Client: A cysteine, flanked by a glycine and a leucine on one side, marks this site on a putative isomerase/hydrolase from Gammaproteobacteria.

The target sequence is: MLDSLYEHQTIDNKPLALPVGKVVCIGRNYLDHIRELGNDVPEQALLFIKPSTSLVALDKPLQLPIDLGACHNELEVALLIKSPITKGTPIVLSELIWGVGLGLDLTLRDLQSLLKAQGHPWERAKAFDHACPVTPFIPLAEFENVHNLDFTLSVNDQLRQLGCTANMMRSIESLLTEITACFTLLPGDIVLTGTPAGVGVLNSGDKLALTLTNRYKFGCEFI

The starting minibinder, 91 residues long, is: GMTKKELEAEVRRLAAELAELVEQTKEAPRLHKQVKNFHNFAKRILKRAEEDPDLTLEEAKQILEALIEQSEKKIGIFKAGLAIAEAKRRQ

A model of the two together, with the target as the first chain:
Amino acid sequence: MLDSLYEHQTIDNKPLALPVGKVVCIGRNYLDHIRELGNDVPEQALLFIKPSTSLVALDKPLQLPIDLGACHNELEVALLIKSPITKGTPIVLSELIWGVGLGLDLTLRDLQSLLKAQGHPWERAKAFDHACPVTPFIPLAEFENVHNLDFTLSVNDQLRQLGCTANMMRSIESLLTEITACFTLLPGDIVLTGTPAGVGVLNSGDKLALTLTNRYKFGCEFI
Amino acid sequence: GMTKKELEAEVRRLAAELAELVEQTKEAPRLHKQVKNFHNFAKRILKRAEEDPDLTLEEAKQILEALIEQSEKKIGIFKAGLAIAEAKRRQ
């Protein structure tokens, strides 16, 4: 039984007046992550979706999925959509993006590898309940340059991921254009922009610390 | 292990190598942009490790260690990309 459904929140922990929608994700948007997993560089964006039931506030405590195998961190910059984006919509970030946060693209890695080998869909590995812990969002205007955001993940005081949006293979605008060639983005949808190298197993008892630039810090614990 | 000052010095050495790669890649526009972006990232992370009052000594050292590892890998990738781009221009 769910105690409460996920709602978008601001950095002040206040509800946002945007509906909760889908999460559109890109795989393989950082070259170091592609090489870390021994994958090929895709010619088209490798897109997948997590449903709204995957969303959970990145807060304490979080539950790892029980008996589904090893679950890995994938730290990603998250974009909160504020206006509809369809095929052909001019990409003007200040008109389309409400703000920025961080998300964990939680992944059942062994299951994902099995599904990939079988040519099967990834939803069981990527779209399970609470597979997307997400921080509160910061208004877009608080950032001088969203194409140059540094972000980190530490687990139990050990740095695991250090990334920057400038190192994405697809820029934010290019990613939004490619997504909306296939999928309409609606107000309240989230876009996860890919993860850098440093993915690894999460265990019960792990304490996570996240930073977005030098200004915003978040934390959670997996029980 | 290395001290923070030693880690900073190693990052500066790698940043100098990245700066050289920025020059060497000028005629390969896509690669050039990637090298410039990473070079700027490395300089920014170094400055954060040197100056951010909210970082502990251990946090700063871990960030520098991660940056060194990433820089060494990226330089290898960028040099391979440069060799491919130079070979294509000769065709």
């Amino acid at each position: 039984m769910l105690d409460s459904l996920y709602e978008h929140q601001t950095i002040d922990n206040k509800p946002l007046a945007l509906p909760v929608g889908k999460v559109v994700c890109i795989g393989r948007n950082y070259l170091d992550h592609i090489r870390e997993l021994g994958n090929d560089v895709p010619e088209q964006a490798l897109l997948f979706i997590k449903p709204s039931t995957s969303l959970v506030a990145l807060d304490k405590p979080l539950q790892l999925p029980i008996d589904l195998g090893a679950c890995h961190n994938e730290l990603e910059v998250a974009l909160l959509i504020k206006s509809p984006i369809t095929k052909g919509t001019p990409i003007v970030l200040s008109e389309l993006i409400w703000g920025v946060g961080l998300g964990l693209d939680l992944t059942l890695r062994d299951l994902q590898s099995l599904l990939k080998a079988q040519g099967h869909p990834w939803e069981r590995a990527k779209a399970f309940d609470h597979a997307c812990p997400v921080t509160p969002f910061i208004p877009l205007a608080e950032f001088e340059n969203v194409h140059n955001l540094d972000f980190t993940l530490s687990v139990n005081d050990q740095l695991r991921q250090l990334g920057c949006t400038a190192n994405m293979m697809r820029s934010i605008e290019s990613l939004l254009t490619e997504i909306t060639a296939c999928f309409t983005l609606l107000p309240g949808d989230i876009v996860l922009t890919g993860t850098p190298a440093g993915v690894g197993v999460l265990n019960s008892g792990d304490k996570l610390a996240l930073t977005l630039t030098n200004r915003y810090k978040f934390g959670c614990e997996f029980i | 292990g290395m001290t923070k000052k030693e880690l900073e010095a190693e990052v500066r050495r790698l940043a100098a190598e990245l700066a050289e790669l920025v020059e060497q890649t000028k005629e390969a526009p896509r690669l050039h942009k990637q090298v410039k972006n990473f070079h700027n990232f490395a300089k920014r992370i170094l400055k954060r490790a040197e100056e951010d009052p909210d970082l502990t000594l251990e946090e700063a050292k871990q960030i520098l260690e991660a940056l060194i590892e990433q820089s060494e890998k990226k330089i290898g990738i960028f040099k391979a990309g440069l060799a491919i781009a130079e070979a294509k221009r000769r065709q």

What are your answers based on?

Consultant: Both the structures and the effects on binding are computed predictions, not measurements. Each trial makes a substitution in the running best and is compared with it.

Client: What happens on changing the binder's phenylalanine 41 to methionine?

Consultant: Phe41, on helix 2, rests against the target's Asp150, Leu162, Gly163 and Cys164. The variant is predicted to bind far more weakly. It cannot be placed reliably on the target, suggesting that a flexible chain is a poor stand-in for the flat ring.

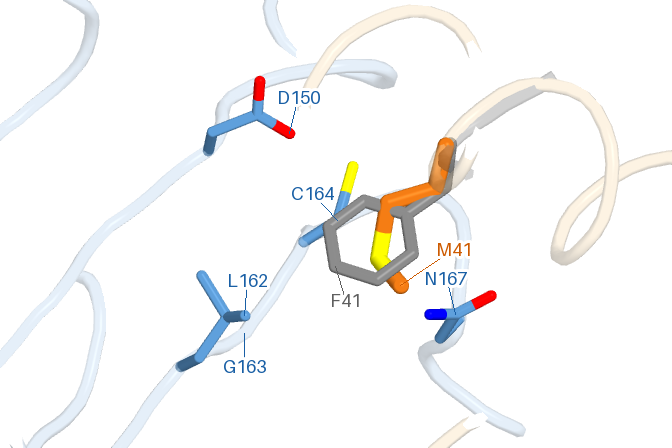
Phenylalanine 41 to methionine, with the old side chain gray, the new one orange, and target residues including Leu162, Gly163 and Cys164 blue. Only one of the repeated predictions is pictured each time, with dashes for its possible hydrogen bonds; some don't hold up in repeat predictions, and the text doesn't count them.

Client: And leucine 67 to asparagine?

Consultant: Leu67, on helix 3, only grazes target Leu162. Predicted affinity decreases sharply. Asparagine grazes it too, but binder Arg44 loses its hydrogen bond to target Asn148, and binder Arg44 and Ile45 stop packing against target Asp150. The leucine may support the interface by holding the binder's helices together.

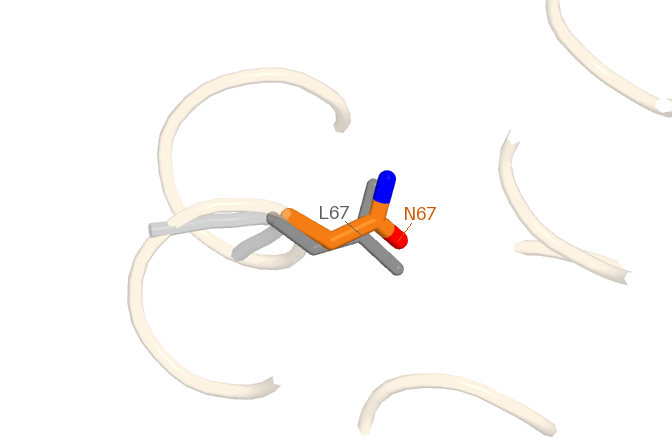
Leucine 67 to asparagine, with no target residue near enough to draw.

Client: What about alanine 66 to proline?

Consultant: Ala66, also on helix 3, lightly touches target Leu159 and Leu162. This is a large predicted loss. No dependable bound arrangement emerges, probably because proline lacks the backbone hydrogen that a helix needs for its hydrogen bonds.

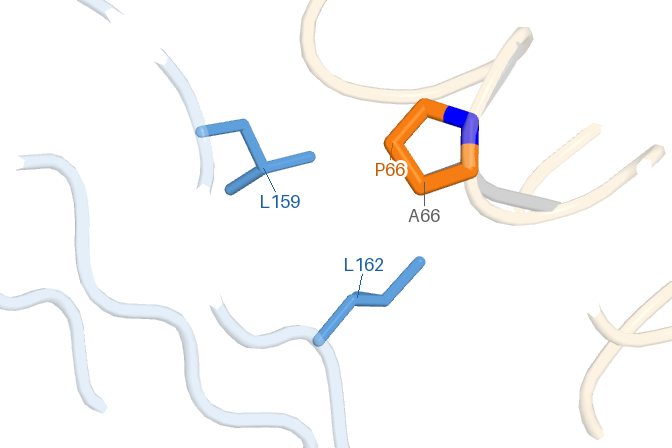
Alanine 66 to proline, laid onto the earlier design's pose beside target Leu159 and Leu162.

Client: How does aspartate 52 to threonine fare?

Consultant: Asp52 sits in a loop and brushes target Asn214. Predicted affinity is lower. Threonine keeps no consistent contact, though losing so faint a touch hardly explains the result.

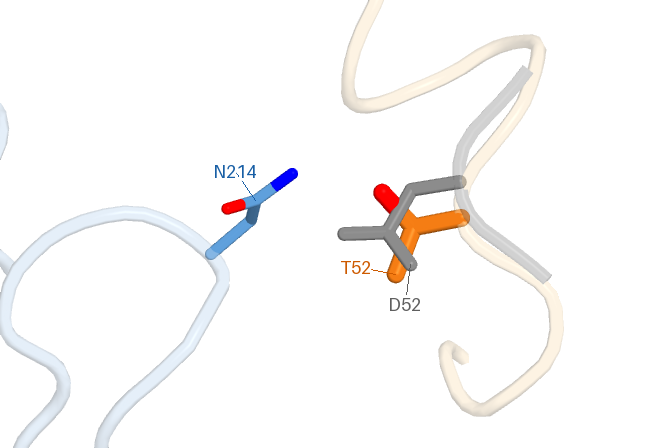
Aspartate 52 to threonine, near target Asn214.

Client: And asparagine 37 to serine?

Consultant: Asn37, on helix 2, lies against target Ala166 and hydrogen-bonds to its backbone. The predicted effect is negative. Serine only skims Ala166, and is probably too short to make that bond.

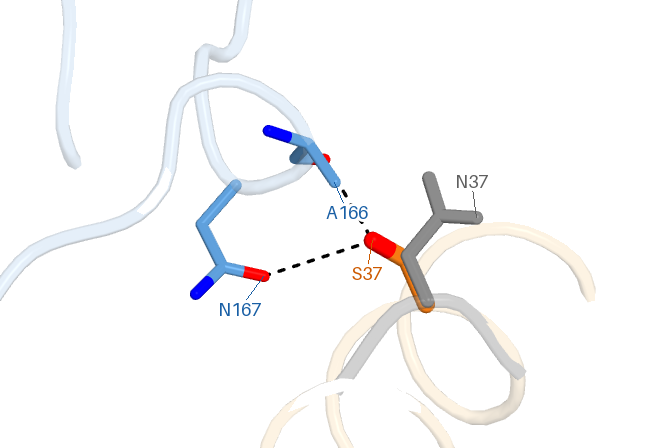
Asparagine 37 to serine, beside target Ala166 and Asn167.

Client: What does phenylalanine 41 to tyrosine do?

Consultant: This adds a hydroxyl to the ring covering target Asp150, Leu162, Gly163 and Cys164. Predicted affinity is much lower. Tyrosine retains only Cys164, while binder Asn37 loses its hold on target Ala166 and binder Arg44 its packing against target Asp150. There seems to be no room for the hydroxyl without disturbing the neighbours.

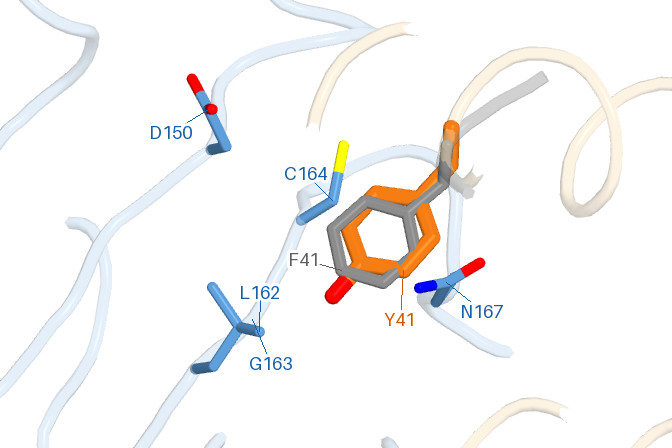
Phenylalanine 41 to tyrosine, with target Asp150, Leu162, Gly163 and Cys164.

Client: What about lysine 74 to methionine?

Consultant: Lys74, on helix 3, just reaches target Leu31. The variant is predicted to bind more tightly and becomes the running best. Methionine settles against target Leu31 and Asp32, although binder Arg44 loses its packing against target Asp150. An uncharged, greasy chain probably suits the leucine better.

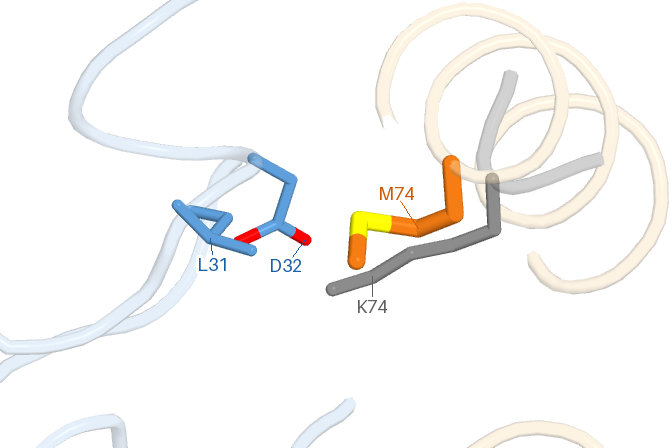
Lysine 74 to methionine, beside target Leu31 and Asp32.

Client: And arginine 44 to tyrosine?

Consultant: Arg44, on helix 2, hydrogen-bonds to target Asn148 and forms a salt bridge with Asp150. A large predicted loss follows. Tyrosine touches and hydrogen-bonds to Asp150, but that apparently cannot replace the charge pairing and the link to Asn148.

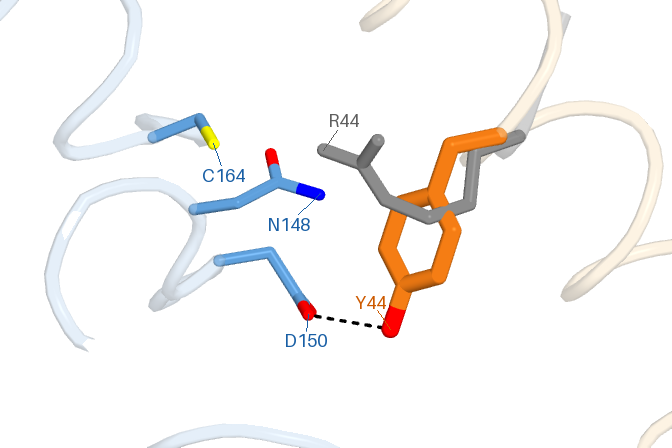
Arginine 44 to tyrosine, with target Asn148, Asp150 and Cys164.

Client: How about methionine 74 to glutamate?

Consultant: Met74 leans on target Leu31 and Asp32. Predicted affinity decreases steeply, so methionine stays. Glutamate puts its negative charge close to that of Asp32, and the two likely repel.

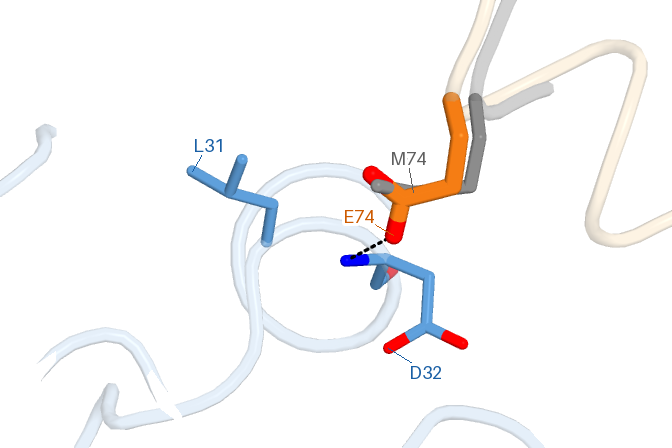
Methionine 74 to glutamate, beside target Leu31 and Asp32.

Client: What comes of glutamine 34 to phenylalanine?

Consultant: Gln34, on helix 2, makes glancing contact with target Leu31 and Met169. Predicted affinity increases, and Phe34 joins Met74 in the running best. The ring nestles against target Leu31, Leu37 and Met169, probably covering this hydrophobic patch better than a polar amide can.

Elsewhere, binder Arg30 gains a hydrogen bond to the backbone of target Glu36, the binder's own Leu31 meets target Leu37, and binder Lys73 forms a salt bridge with target Asp32. Packing is lost between binder Met74 and target Asp32, and between binder Ile77 and target Arg35.

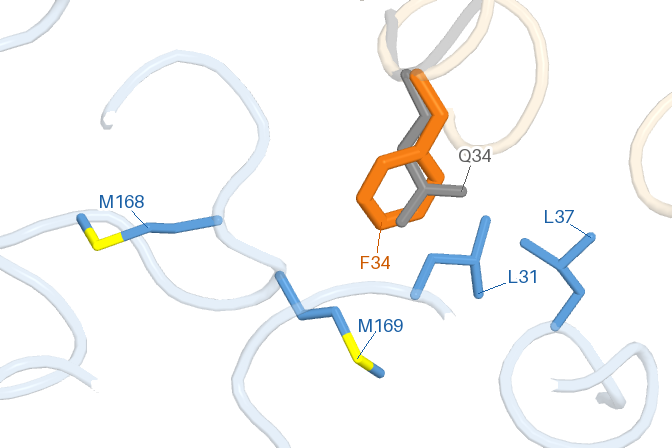
Glutamine 34 to phenylalanine, among target Leu31, Leu37, Met168 and Met169.

Client: And lysine 88 to asparagine?

Consultant: Lys88, on helix 3, has no lasting contact with the target. Predicted affinity is about the same, so the running best stands. Asparagine makes no lasting contact either, which is presumably why.

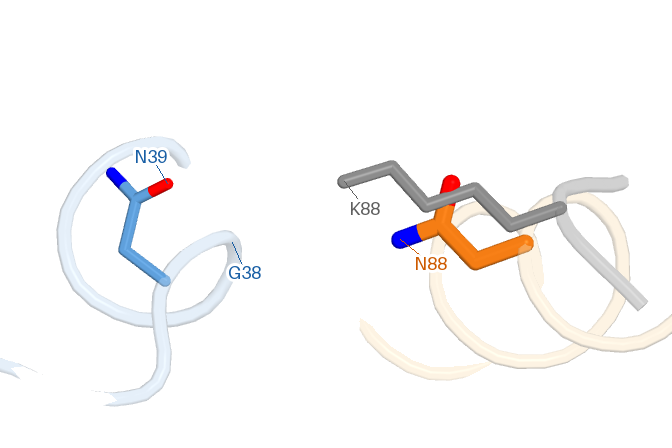
Lysine 88 to asparagine, with target Gly38 and Asn39.

Client: What about lysine 88 to arginine?

Consultant: Again the lysine has no regular partner to lose. The predicted effect is neutral, and lysine stays. Arginine brushes target Gly38 and Asp40, seemingly too lightly to matter, while binder Lys73 loses its packing against target Asp32.

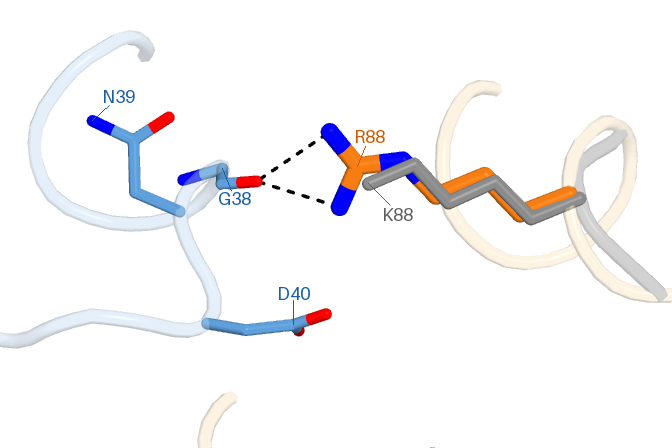
Lysine 88 to arginine, with target Gly38, Asn39 and Asp40.

Client: How does arginine 48 to threonine do?

Consultant: In the running best, Arg48 on helix 2 only skims target Thr211 and Thr213. There is no clear predicted gain or loss, so it is kept. Threonine grazes target Asn214 instead, apparently trading one marginal contact for another.

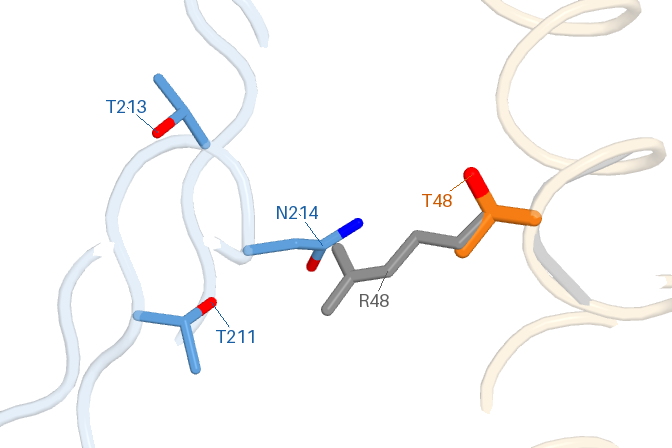
Arginine 48 to threonine, near target Thr211, Thr213 and Asn214.

Client: And alanine 80 to methionine?

Consultant: Ala80, on helix 3, sits against target Ile34. The variant is predicted to bind about as tightly and is not carried forward. Methionine meets the same isoleucine, so its extra length seems to add little.

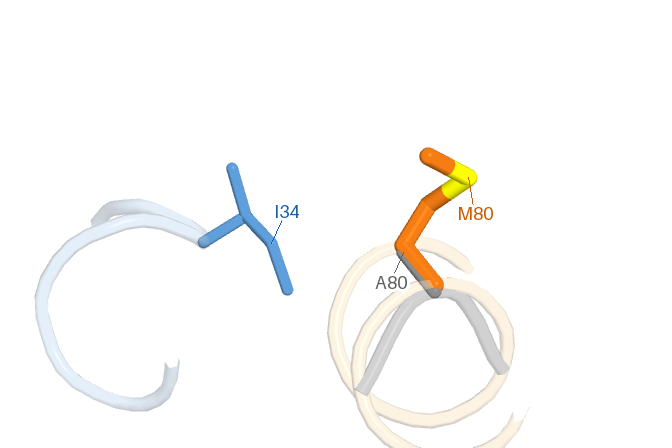
Alanine 80 to methionine, beside target Ile34.

Client: What does phenylalanine 34 to tyrosine do?

Consultant: Binder Phe34 covers target Leu31, Leu37 and Met169. Predicted affinity is essentially unchanged, and phenylalanine remains. Tyrosine keeps those partners, suggesting that the ring does the work and the hydroxyl is tolerated here.

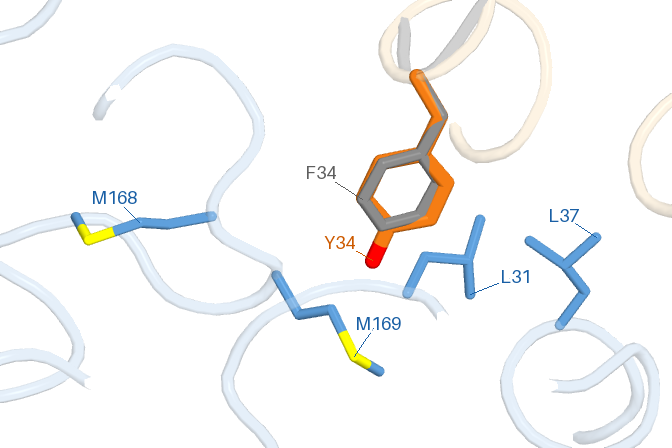
Phenylalanine 34 to tyrosine, among target Leu31, Leu37, Met168 and Met169.

Client: And phenylalanine 41 to aspartate?

Consultant: Phe41 now lies over target Leu162, Gly163 and Cys164. The predicted effect is strongly negative. The binder's placement becomes uncertain. A small, charged group probably cannot cover this surface, which, given the methionine and tyrosine results, seems to need phenylalanine's shape as well as its nonpolar character.

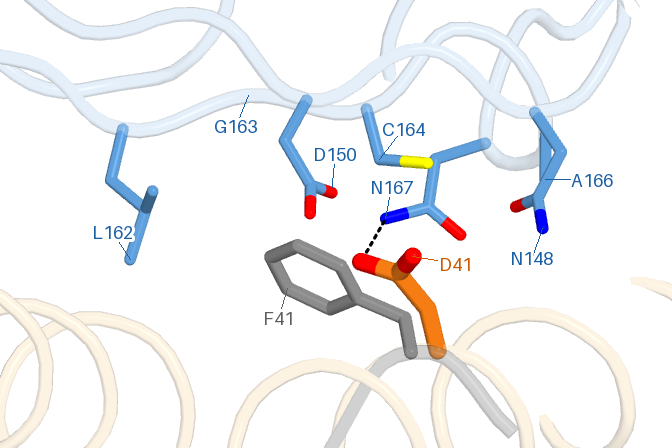
Phenylalanine 41 to aspartate, with target residues including Asp150, Leu162, Gly163 and Cys164.

Client: Which design is best overall?

Consultant: The one carrying lysine 74 to methionine and glutamine 34 to phenylalanine. It is predicted to bind far more tightly than the start, and its interface is modelled with confidence.

Its sequence is: GMTKKELEAEVRRLAAELAELVEQTKEAPRLHKFVKNFHNFAKRILKRAEEDPDLTLEEAKQILEALIEQSEKMIGIFKAGLAIAEAKRRQ

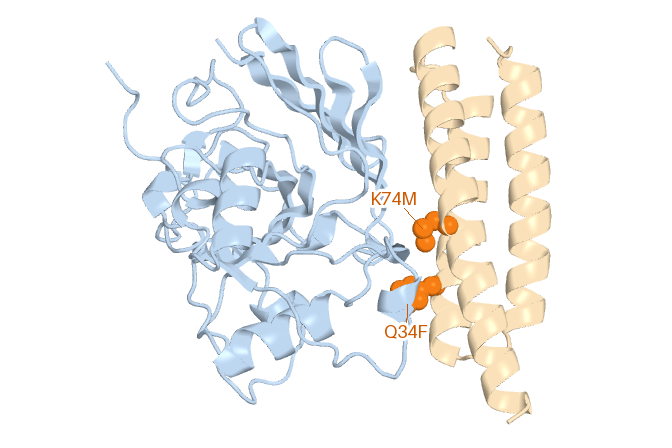
The whole final complex, with the target pale blue, the binder pale orange, and the substituted Phe34 and Met74 as orange spheres.

Client: So what does this target want from a binder?

Consultant: On helix 2, the predictions favor phenylalanine at 41 over target Leu162, Gly163 and Cys164, arginine at 44 for target Asn148 and Asp150, and asparagine at 37 to reach the backbone of target Ala166. At 34 they favor an aromatic ring, phenylalanine or tyrosine, against target Leu31, Leu37 and Met169.

On helix 3, they favor nonpolar methionine at 74 beside target Leu31. Binder Gln62 and Gln70 hydrogen-bond to the target's backbone, Lys73 supplies a salt bridge, and Ile77 and Ile84 add hydrophobic packing, though no trial tests these. Binder positions 48, 80 and 88 tolerate the substitutions tried.

The predictions argue against replacing binder Phe41 even with tyrosine, giving up Arg44 or Asp52, shortening Asn37, or placing a negative charge at 74 near target Asp32. They also disfavor proline at 66 and polar asparagine at 67, positions that scarcely touch the target but probably keep the binder in shape.